# Substitutions in a minibinder against ribosomal RNA small subunit methyltransferase G

The target is ribosomal RNA small subunit methyltransferase G from Eubacteriales.

Target sequence: MMTYEAAKQLFDGAGLPLTESHFAQFQCYLAELTETNRHMNLTAITEPAEAWEKHFLDCAILLQKVQLPLGATCIDVGTGAGFPGMVLALLRPDLQVTLLDSLQKRIGFLEQTAAKLGLANVRCIHARAEDGAKLPELREQFDMATARAVAAMPVLTEYCLPFVKQGGVFAAMKGPSETAEQAETAAKLLGGEIVGEESYTLPTAGERKLIRIRKTAPTPQKYPRRSDKIKKQPLG

Starting binder sequence: DPLLDFVDRDFAFNLDAAGGDSRRRKELRKMKARIKALFATLNNANPEDFARYLPDLKRMIKREKNPVMKMLYKKLYKKFKKKR

Structure prediction before any mutation:
Amino acid sequence: MMTYEAAKQLFDGAGLPLTESHFAQFQCYLAELTETNRHMNLTAITEPAEAWEKHFLDCAILLQKVQLPLGATCIDVGTGAGFPGMVLALLRPDLQVTLLDSLQKRIGFLEQTAAKLGLANVRCIHARAEDGAKLPELREQFDMATARAVAAMPVLTEYCLPFVKQGGVFAAMKGPSETAEQAETAAKLLGGEIVGEESYTLPTAGERKLIRIRKTAPTPQKYPRRSDKIKKQPLG
Amino acid sequence: DPLLDFVDRDFAFNLDAAGGDSRRRKELRKMKARIKALFATLNNANPEDFARYLPDLKRMIKREKNPVMKMLYKKLYKKFKKKR
């Protein structure tokens, strides 16, 4: 059982505040995740100490690395179990967070969980990323797009950057072996410019990487392509 | 906090006045939640983030078309401008 003292120590070590109210919300989230995971494959990680570090802390660090304006709009593309988007919404209630996922069952979990956490700043959209990015109400509407996914950087960039408004950022949460260079060609084609590649270390899980791409021009209308083309012929 | 007490009392009065109008009540709850969310973020911000948030809030005031929300944003700005 994770205690508030242990969780606060974990967050303090990263320079992140954690209130007792935040702790209670995260414990509720972990309980919902663990219960749902018995019937739906949301995550491999449900042990409390491991989840607090690899999910909650990892996602919270994004708020240190991307300085989002007050009231900023964010989209979590392919959010899955809600990482990082749900954590952002929890810790920054002023943000307006959209959780996008292609699987209806995951959307149901996300909506139920956001309601149980008392989050008023979350909306969930059931759509494939390439379809969602063609909708005028979503395309180039966000201060930040973010994703924590295994897809290679050029693929992930094509899925995510079309959601970002000019001047906004795509923040990709990756492992230590990924490089920003992998996305350089894709970023240029999609109207972006690489502006950061930053490593950080979790206490037991080791090195993580954040790659940031600024949106400097509109994404050409032909992007994103159909998913089969994105995957078979990545940009760059 | 006197601003949060004001927000709670003002919205309680307006919710009562809305009666059974479910659309108006939903709208009022969203407005209250929005103000409380902004308050929480401003109140918990470290000094560096806080310095960026005050100009953000000023821009939000300028853009806001709903007069009740605009007034509440102004109250937030006045409160937190003094806190610097």

All structures and outcomes here are computed predictions, and none has been tested by experiment.

## Tyr53His and Asp56Glu

The starting design is the first baseline. In its helix 3, Tyr53 lies against target Leu70 and Arg92 and hydrogen bonds to the arginine, while Asp56 touches target Pro69 and Leu70 and hydrogen bonds to the Leu70 backbone.

With both substitutions, predicted binding is greatly reduced, and the binder has no reliable placement. Histidine may fall short of the tyrosine's contacts, or the longer glutamate may misplace its carboxylate, but the effects cannot be separated.

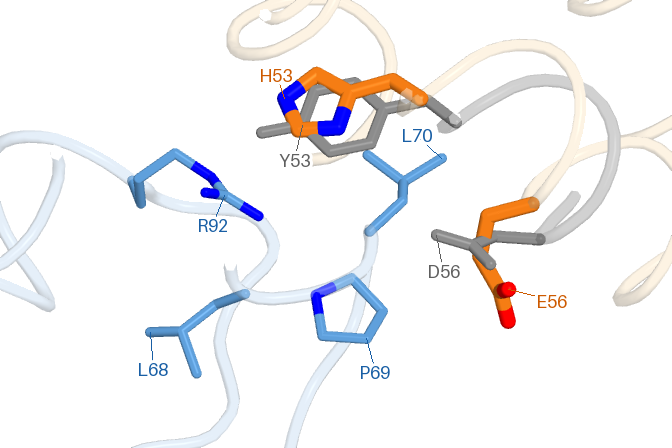
Tyr53His and Asp56Glu near target Pro69, Leu70 and Arg92, with old side chains in gray, new ones in orange and target residues in blue. Each close-up shows one of several predicted models, with close polar atoms joined by dashes; the text counts only contacts that most of the models share.

## Ala37Lys

Ala37, in binder helix 2, rests its methyl group on target Pro93. Substituting lysine sharply reduces predicted binding. The modelled complex is too uncertain to read new contacts from, but a long, charged side chain probably fits poorly this close to the target loop.

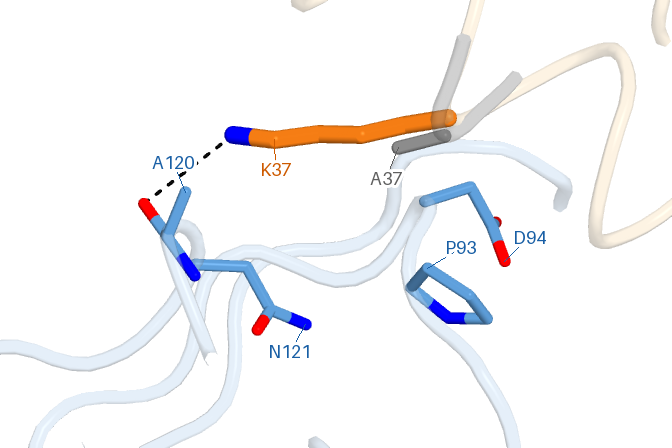
Ala37Lys beside target Pro93, Asp94, Ala120 and Asn121.

## Glu48His and Tyr53Val

Both positions are in binder helix 3. Glu48 has no lasting contact with the target, whereas Tyr53 meets target Leu70 and Arg92.

Predicted binding is again greatly reduced, with no dependable bound arrangement. Tyr53Val is the likelier cause, since valine offers neither a broad ring nor a hydroxyl, although Glu48His may contribute.

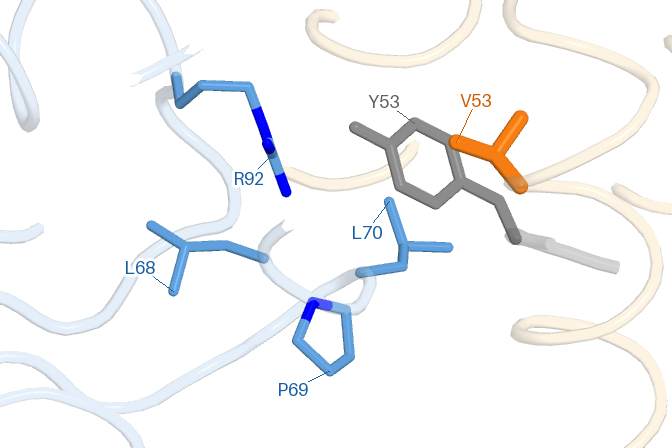
Tyr53Val with target Leu68, Pro69, Leu70 and Arg92.

## Leu57Asp

Leu57, in helix 3, is among the binder side chains gathered around target Leu70. With aspartate in its place, predicted binding is reduced by a large margin, and the binder's position becomes uncertain. The two side chains have similar branched shapes, so chemistry is the likely problem: a carboxylate pressed against leucine gives up water and gets no polar partner in return.

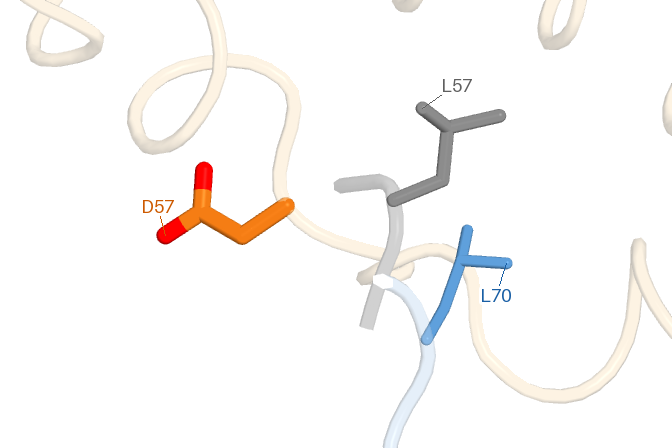
Leu57Asp near target Leu70, with the variant laid onto the baseline's pose.

## Ala37Gly

This substitution removes the methyl group that binder helix 2 presents to target Pro93. Predicted binding is improved, and the variant becomes the baseline.

Gly37 only grazes target Pro93 and Asp94. A turn away, binder Arg34 trades its hydrogen bond to the backbone of target Asp94 for one to target Gln96. Glycine usually costs helix stability, so the gain may mean that the extra room lets the helix settle more comfortably against the loop.

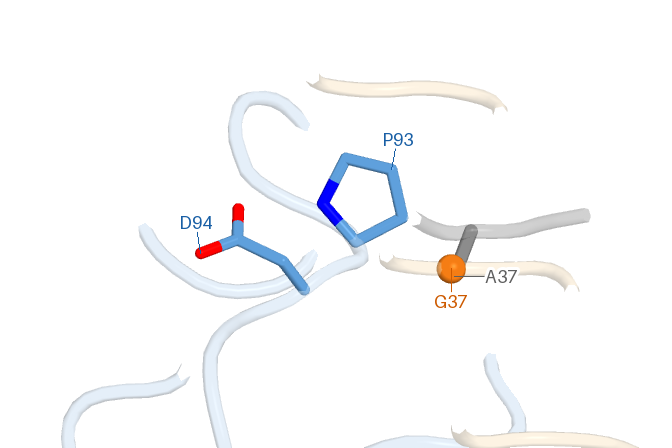
Ala37Gly next to target Pro93 and Asp94.

## Arg29His and Gly37Asn

In binder helix 2, Arg29 makes no consistent target contact, and Gly37 brushes target Pro93 and Asp94. The pair leaves predicted binding essentially unchanged, so the baseline keeps Arg29 and Gly37.

His29 also stays out of the interface. Asn37 lies against target Pro93 and hydrogen bonds to its backbone, which may offset the cost of its added bulk. Glycine is evidently not the only residue that fits here.

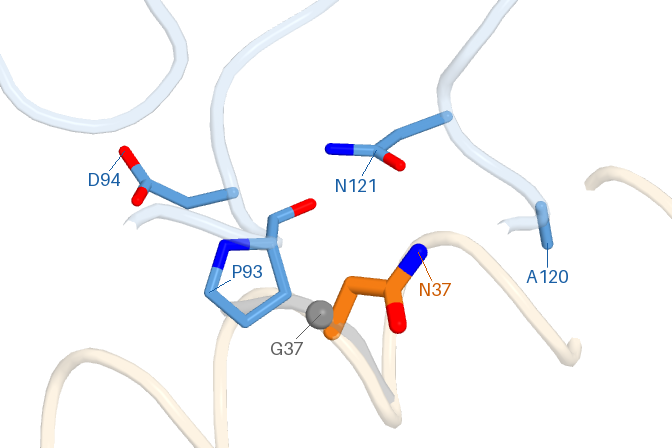
Gly37Asn with target Pro93, Asp94, Ala120 and Asn121.

## Asn43Gln

Binder Asn43, in helix 2, has no regular partner on the target. Predicted binding is about unchanged with glutamine, and the substitution is not kept. Gln43 finds no partner either, so extending the amide by one methylene seems to matter little.

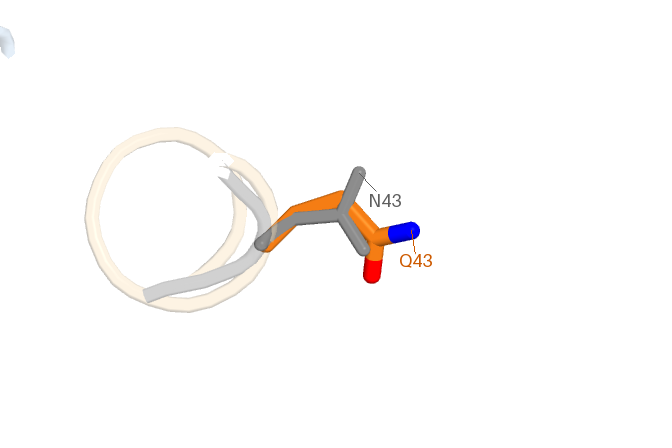
Asn43Gln, with no target residue close enough to be drawn.

## Ala33Tyr and Leu42Tyr

This variant puts two aromatic rings on binder helix 2, where Ala33 just reaches target Ala120 and Leu42 sits against target Leu70. The result is strongly reduced predicted binding.

Tyr33 makes fuller contact with target Ala120, but Tyr42 loses touch with the target, and binder Arg34 loses its hydrogen bond to target Gln96. A plausible reading is that tyrosine cannot fill leucine's place beside target Leu70 and the Ala120 contact does not compensate. Neither substitution is tested alone, however.

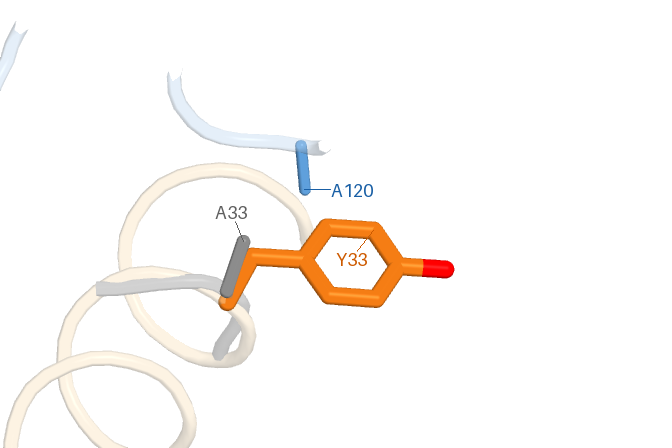
Ala33Tyr beside target Ala120.

## Leu38Lys

From binder helix 2, Leu38 spans two target loops, touching Leu70 on one and Asp94 on the other. Lysine here greatly reduces predicted binding and leaves no trustworthy bound pose. Although lysine could in principle pair with target Asp94, the position appears to need a nonpolar surface against Leu70, where a charge would be costly to bury.

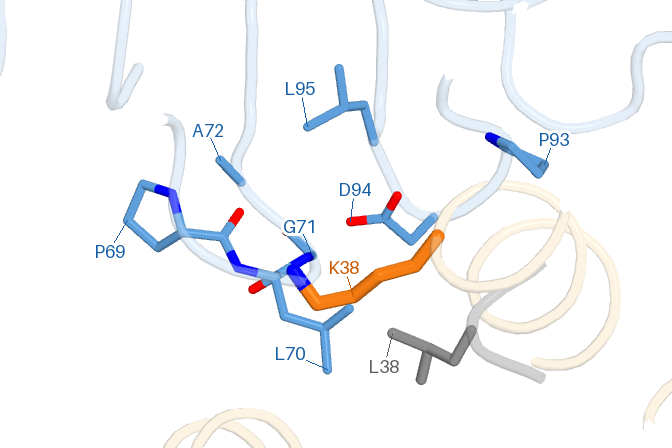
Leu38Lys superimposed on the baseline's pose, among target residues including Leu70, Gly71, Pro93 and Asp94.

## Arg34Lys and Gly37Ser

In the baseline's helix 2, Arg34 hydrogen bonds to target Gln96, and Gly37 skims target Pro93 and Asp94. Predicted binding is reduced when both are replaced.

Ser37 contacts target Pro93 and hydrogen bonds to its backbone, while Lys34 holds no steady contact. Binder Leu38 also loses target Asp94, and binder Leu42 loses target Leu70. Asparagine at binder position 37 makes similar contacts without a net penalty, so suspicion falls on the loss of arginine's reach and guanidinium group, though serine is not cleared.

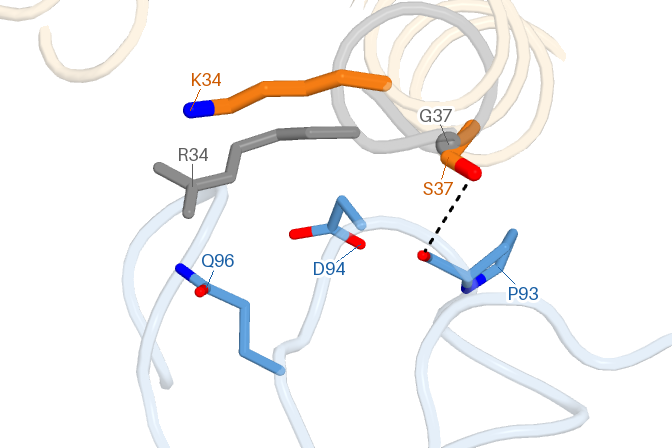
Gly37Ser and Arg34Lys with target Pro93, Asp94 and Gln96.

## Asn44Glu and Phe50Leu

Neither Asn44 in binder helix 2 nor Phe50 in helix 3 consistently touches the target. Together the substitutions improve predicted binding, and both join Gly37 in the baseline.

Glu44 makes a glancing contact with target His22, Leu50 stays off the target, and binder Arg34 loses its hydrogen bond to target Gln96. These contacts hardly explain the gain. A weak attraction to the histidine or altered packing within the binder is possible, but neither substitution can be credited separately.

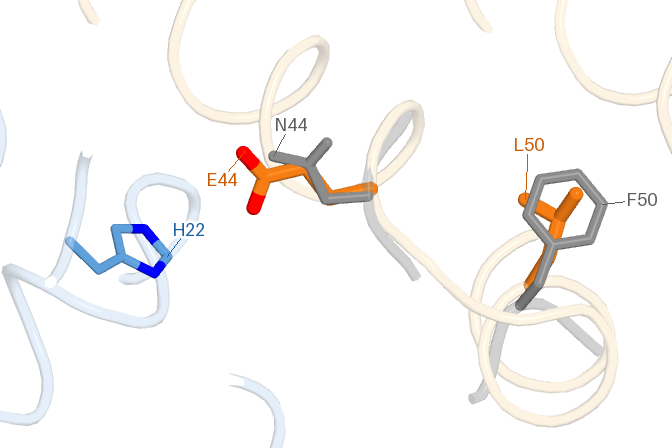
Asn44Glu and Phe50Leu, shown with target His22.

## Leu38Asn

Here binder Leu38, which contacts target Leu70 and Asp94, becomes a neutral amide of roughly similar size. Predicted binding is heavily reduced, and the binder cannot be placed with confidence. Taken with the lysine result, this suggests that the trouble goes beyond charge and that the site depends on leucine's hydrophobic surface.

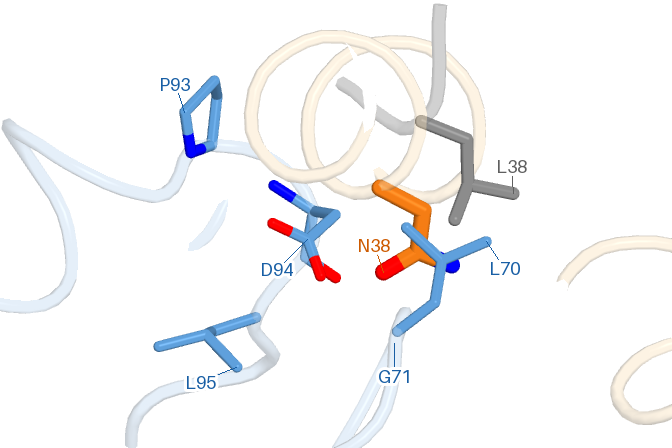
Leu38Asn laid onto the baseline's pose, near target Leu70, Gly71, Pro93, Asp94 and Leu95.

## Gly37Leu and Leu42Phe

Both substitutions add hydrophobic bulk to binder helix 2, where Gly37 lightly touches target Pro93 and Asp94, and Leu42 meets target Leu70.

Predicted binding is greatly reduced, and no convincing complex emerges. Crowding at either site could be responsible. That would fit the earlier results with lysine at binder position 37 and tyrosine at 42, but the blame cannot be divided.

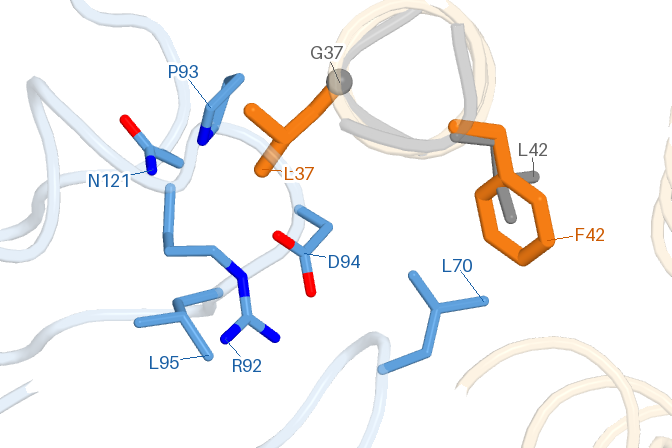
Gly37Leu and Leu42Phe overlaid on the baseline's pose, with target residues including Leu70, Arg92, Pro93 and Asp94.

## Leu42Val and Arg52Leu

Binder Leu42 in helix 2 contacts target Leu70, and binder Arg52 in helix 3 lies along target Gln67. For this variant, predicted binding is reduced.

Both new side chains keep the same partners, so the contacts alone do not account for the loss. The shorter valine may cover target Leu70 less well, or leucine may be a poorer neighbour than arginine for the polar Gln67.

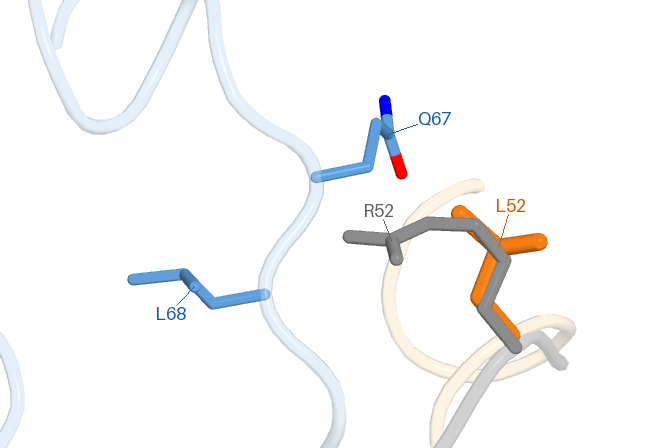
Arg52Leu beside target Gln67 and Leu68.

## Glu44Asp and Tyr53Trp

Binder Glu44 grazes target His22, while binder Tyr53 covers target Leu70 and Arg92 and hydrogen bonds to the latter. Predicted binding comes out roughly unchanged, and the baseline stands.

Trp53 still lies against both target residues, and its hydrogen bond goes to the backbone of target Leu68 instead. Asp44 has no steady contact, and binder Thr41 no longer touches target Leu70. Set beside the histidine and valine variants, this suggests that a large aromatic able to donate a hydrogen bond suits binder position 53.

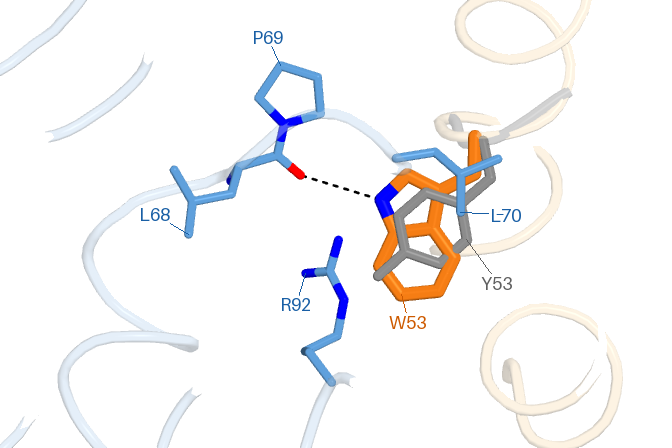
Tyr53Trp with target Leu68, Pro69, Leu70 and Arg92.

## Leu42Val and Leu57Ser

These binder leucines approach target Leu70 from helix 2 and helix 3, respectively. Shortening both reduces predicted binding severely and leaves the bound geometry unresolved.

The earlier variant with Val42 keeps its target contacts and suffers less, which points toward Ser57 or the combination. A small polar serine would probably leave part of target Leu70 uncovered.

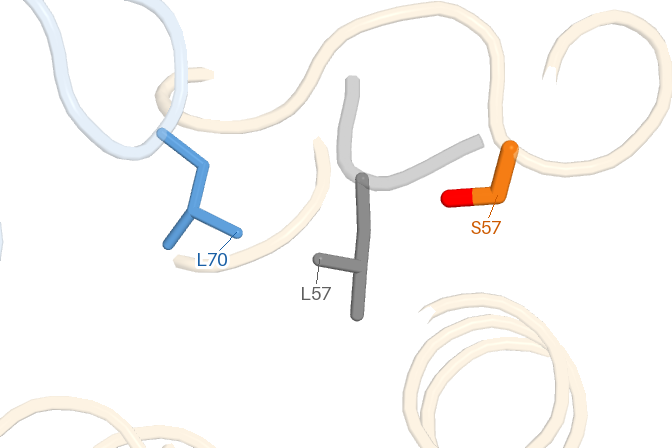
Leu57Ser near target Leu70, with the variant placed on the baseline's pose.

## Asp10Leu and Lys82Ala

Asp10 in binder helix 1 and Lys82 in helix 4 are charged residues with no persistent target contact. Predicted binding is improved by the pair, and both substitutions enter the baseline.

Neither Leu10 nor Ala82 engages the target, so the contacts offer no explanation. Leucine and alanine both favor helices and might help the binder hold its fold, but that is conjecture, and their separate contributions are unknown.

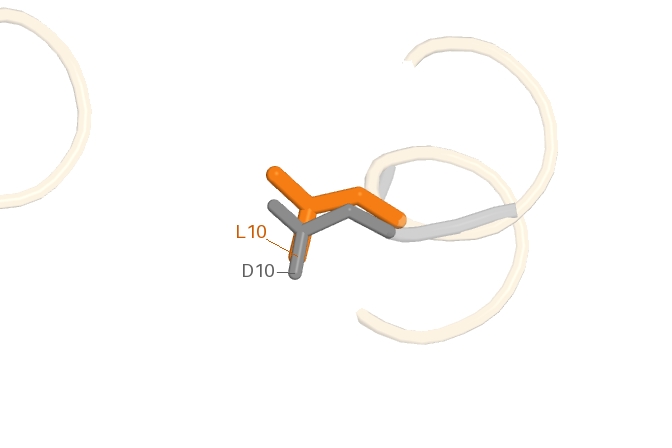
Asp10Leu, with no target residue near enough to appear.

## Glu44Pro and Leu57Val

Binder Glu44 in helix 2 sits at the edge of contact with target His22, and binder Leu57 in helix 3 presses on target Leu70. This combination reduces predicted binding and is not carried forward.

Pro44 has no regular target contact, and Val57 only just reaches target Leu70. Binder Gly37 gains a hydrogen bond between its backbone and that of target Asp94, while binder Leu38 loses contact with that aspartate. Thinner packing around target Leu70 is a likely cause, though proline may also distort the helix.

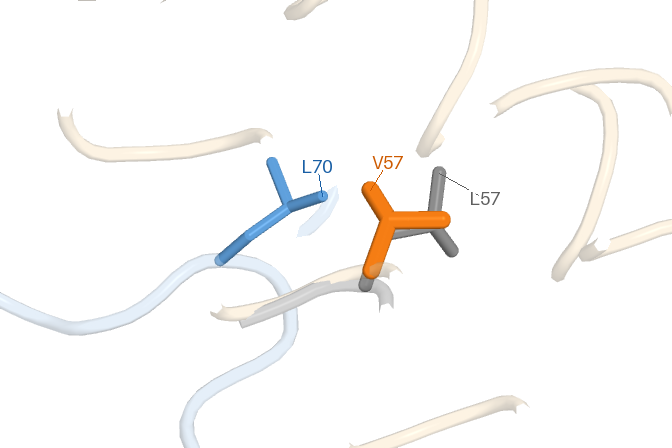
Leu57Val beside target Leu70.

## The final design and what this target wants

The best design overall carries Asp10Leu, Ala37Gly, Asn44Glu, Phe50Leu and Lys82Ala. Its predicted binding is greatly improved over the start, and its interface is modelled with confidence.

Final binder sequence: DPLLDFVDRLFAFNLDAAGGDSRRRKELRKMKARIKGLFATLNEANPEDLARYLPDLKRMIKREKNPVMKMLYKKLYKKFKAKR

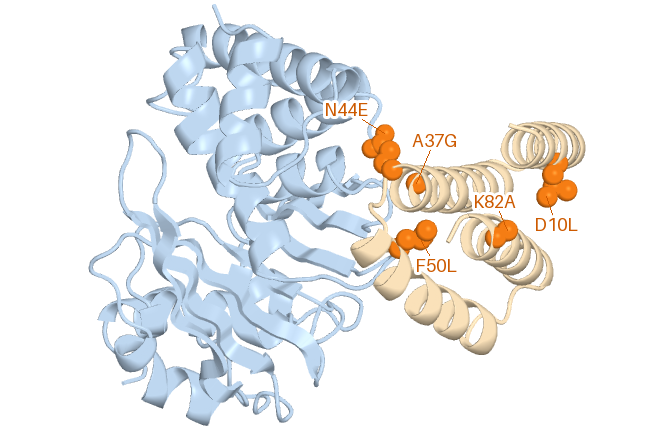
The whole final complex, with the target in pale blue, the binder in pale orange and the side chains that differ from the start as orange spheres.

The predictions favor a binder that surrounds target Leu70 with well-fitted, largely hydrophobic side chains. Binder Leu38, Thr41 and Leu42 supply them from helix 2, and Tyr53, Leu57 and Met60 from helix 3. The case for hydrophobic residues is clearest at 38 and 57, where single polar or charged substitutions greatly reduce predicted binding. Paired substitutions suggest keeping leucine at 42 and a large aromatic, tyrosine or tryptophan, at 53.

Polar contacts frame this cluster. Binder Thr41 hydrogen bonds to the side chain and backbone of target Asp94, binder Tyr53 to target Arg92, and binder Asp56 to the backbone of target Leu70. Binder Arg34 and Arg52 lie against target Gln96 and Gln67, respectively. Asp56 and both arginines look worth keeping, though they are only changed in pairs, and the roles of Thr41 and Met60 rest on modelled contacts alone.

Opposite target Pro93, the predictions favor glycine at binder position 37, with asparagine apparently tolerated. They also favor Glu44 with Leu50, and Leu10 with Ala82, for reasons the interface leaves unclear. They argue against polar or charged residues at binder positions 38 and 57, long or bulky ones at 37 and, less certainly, aromatic rings at 42 or smaller side chains at 42, 53 and 57.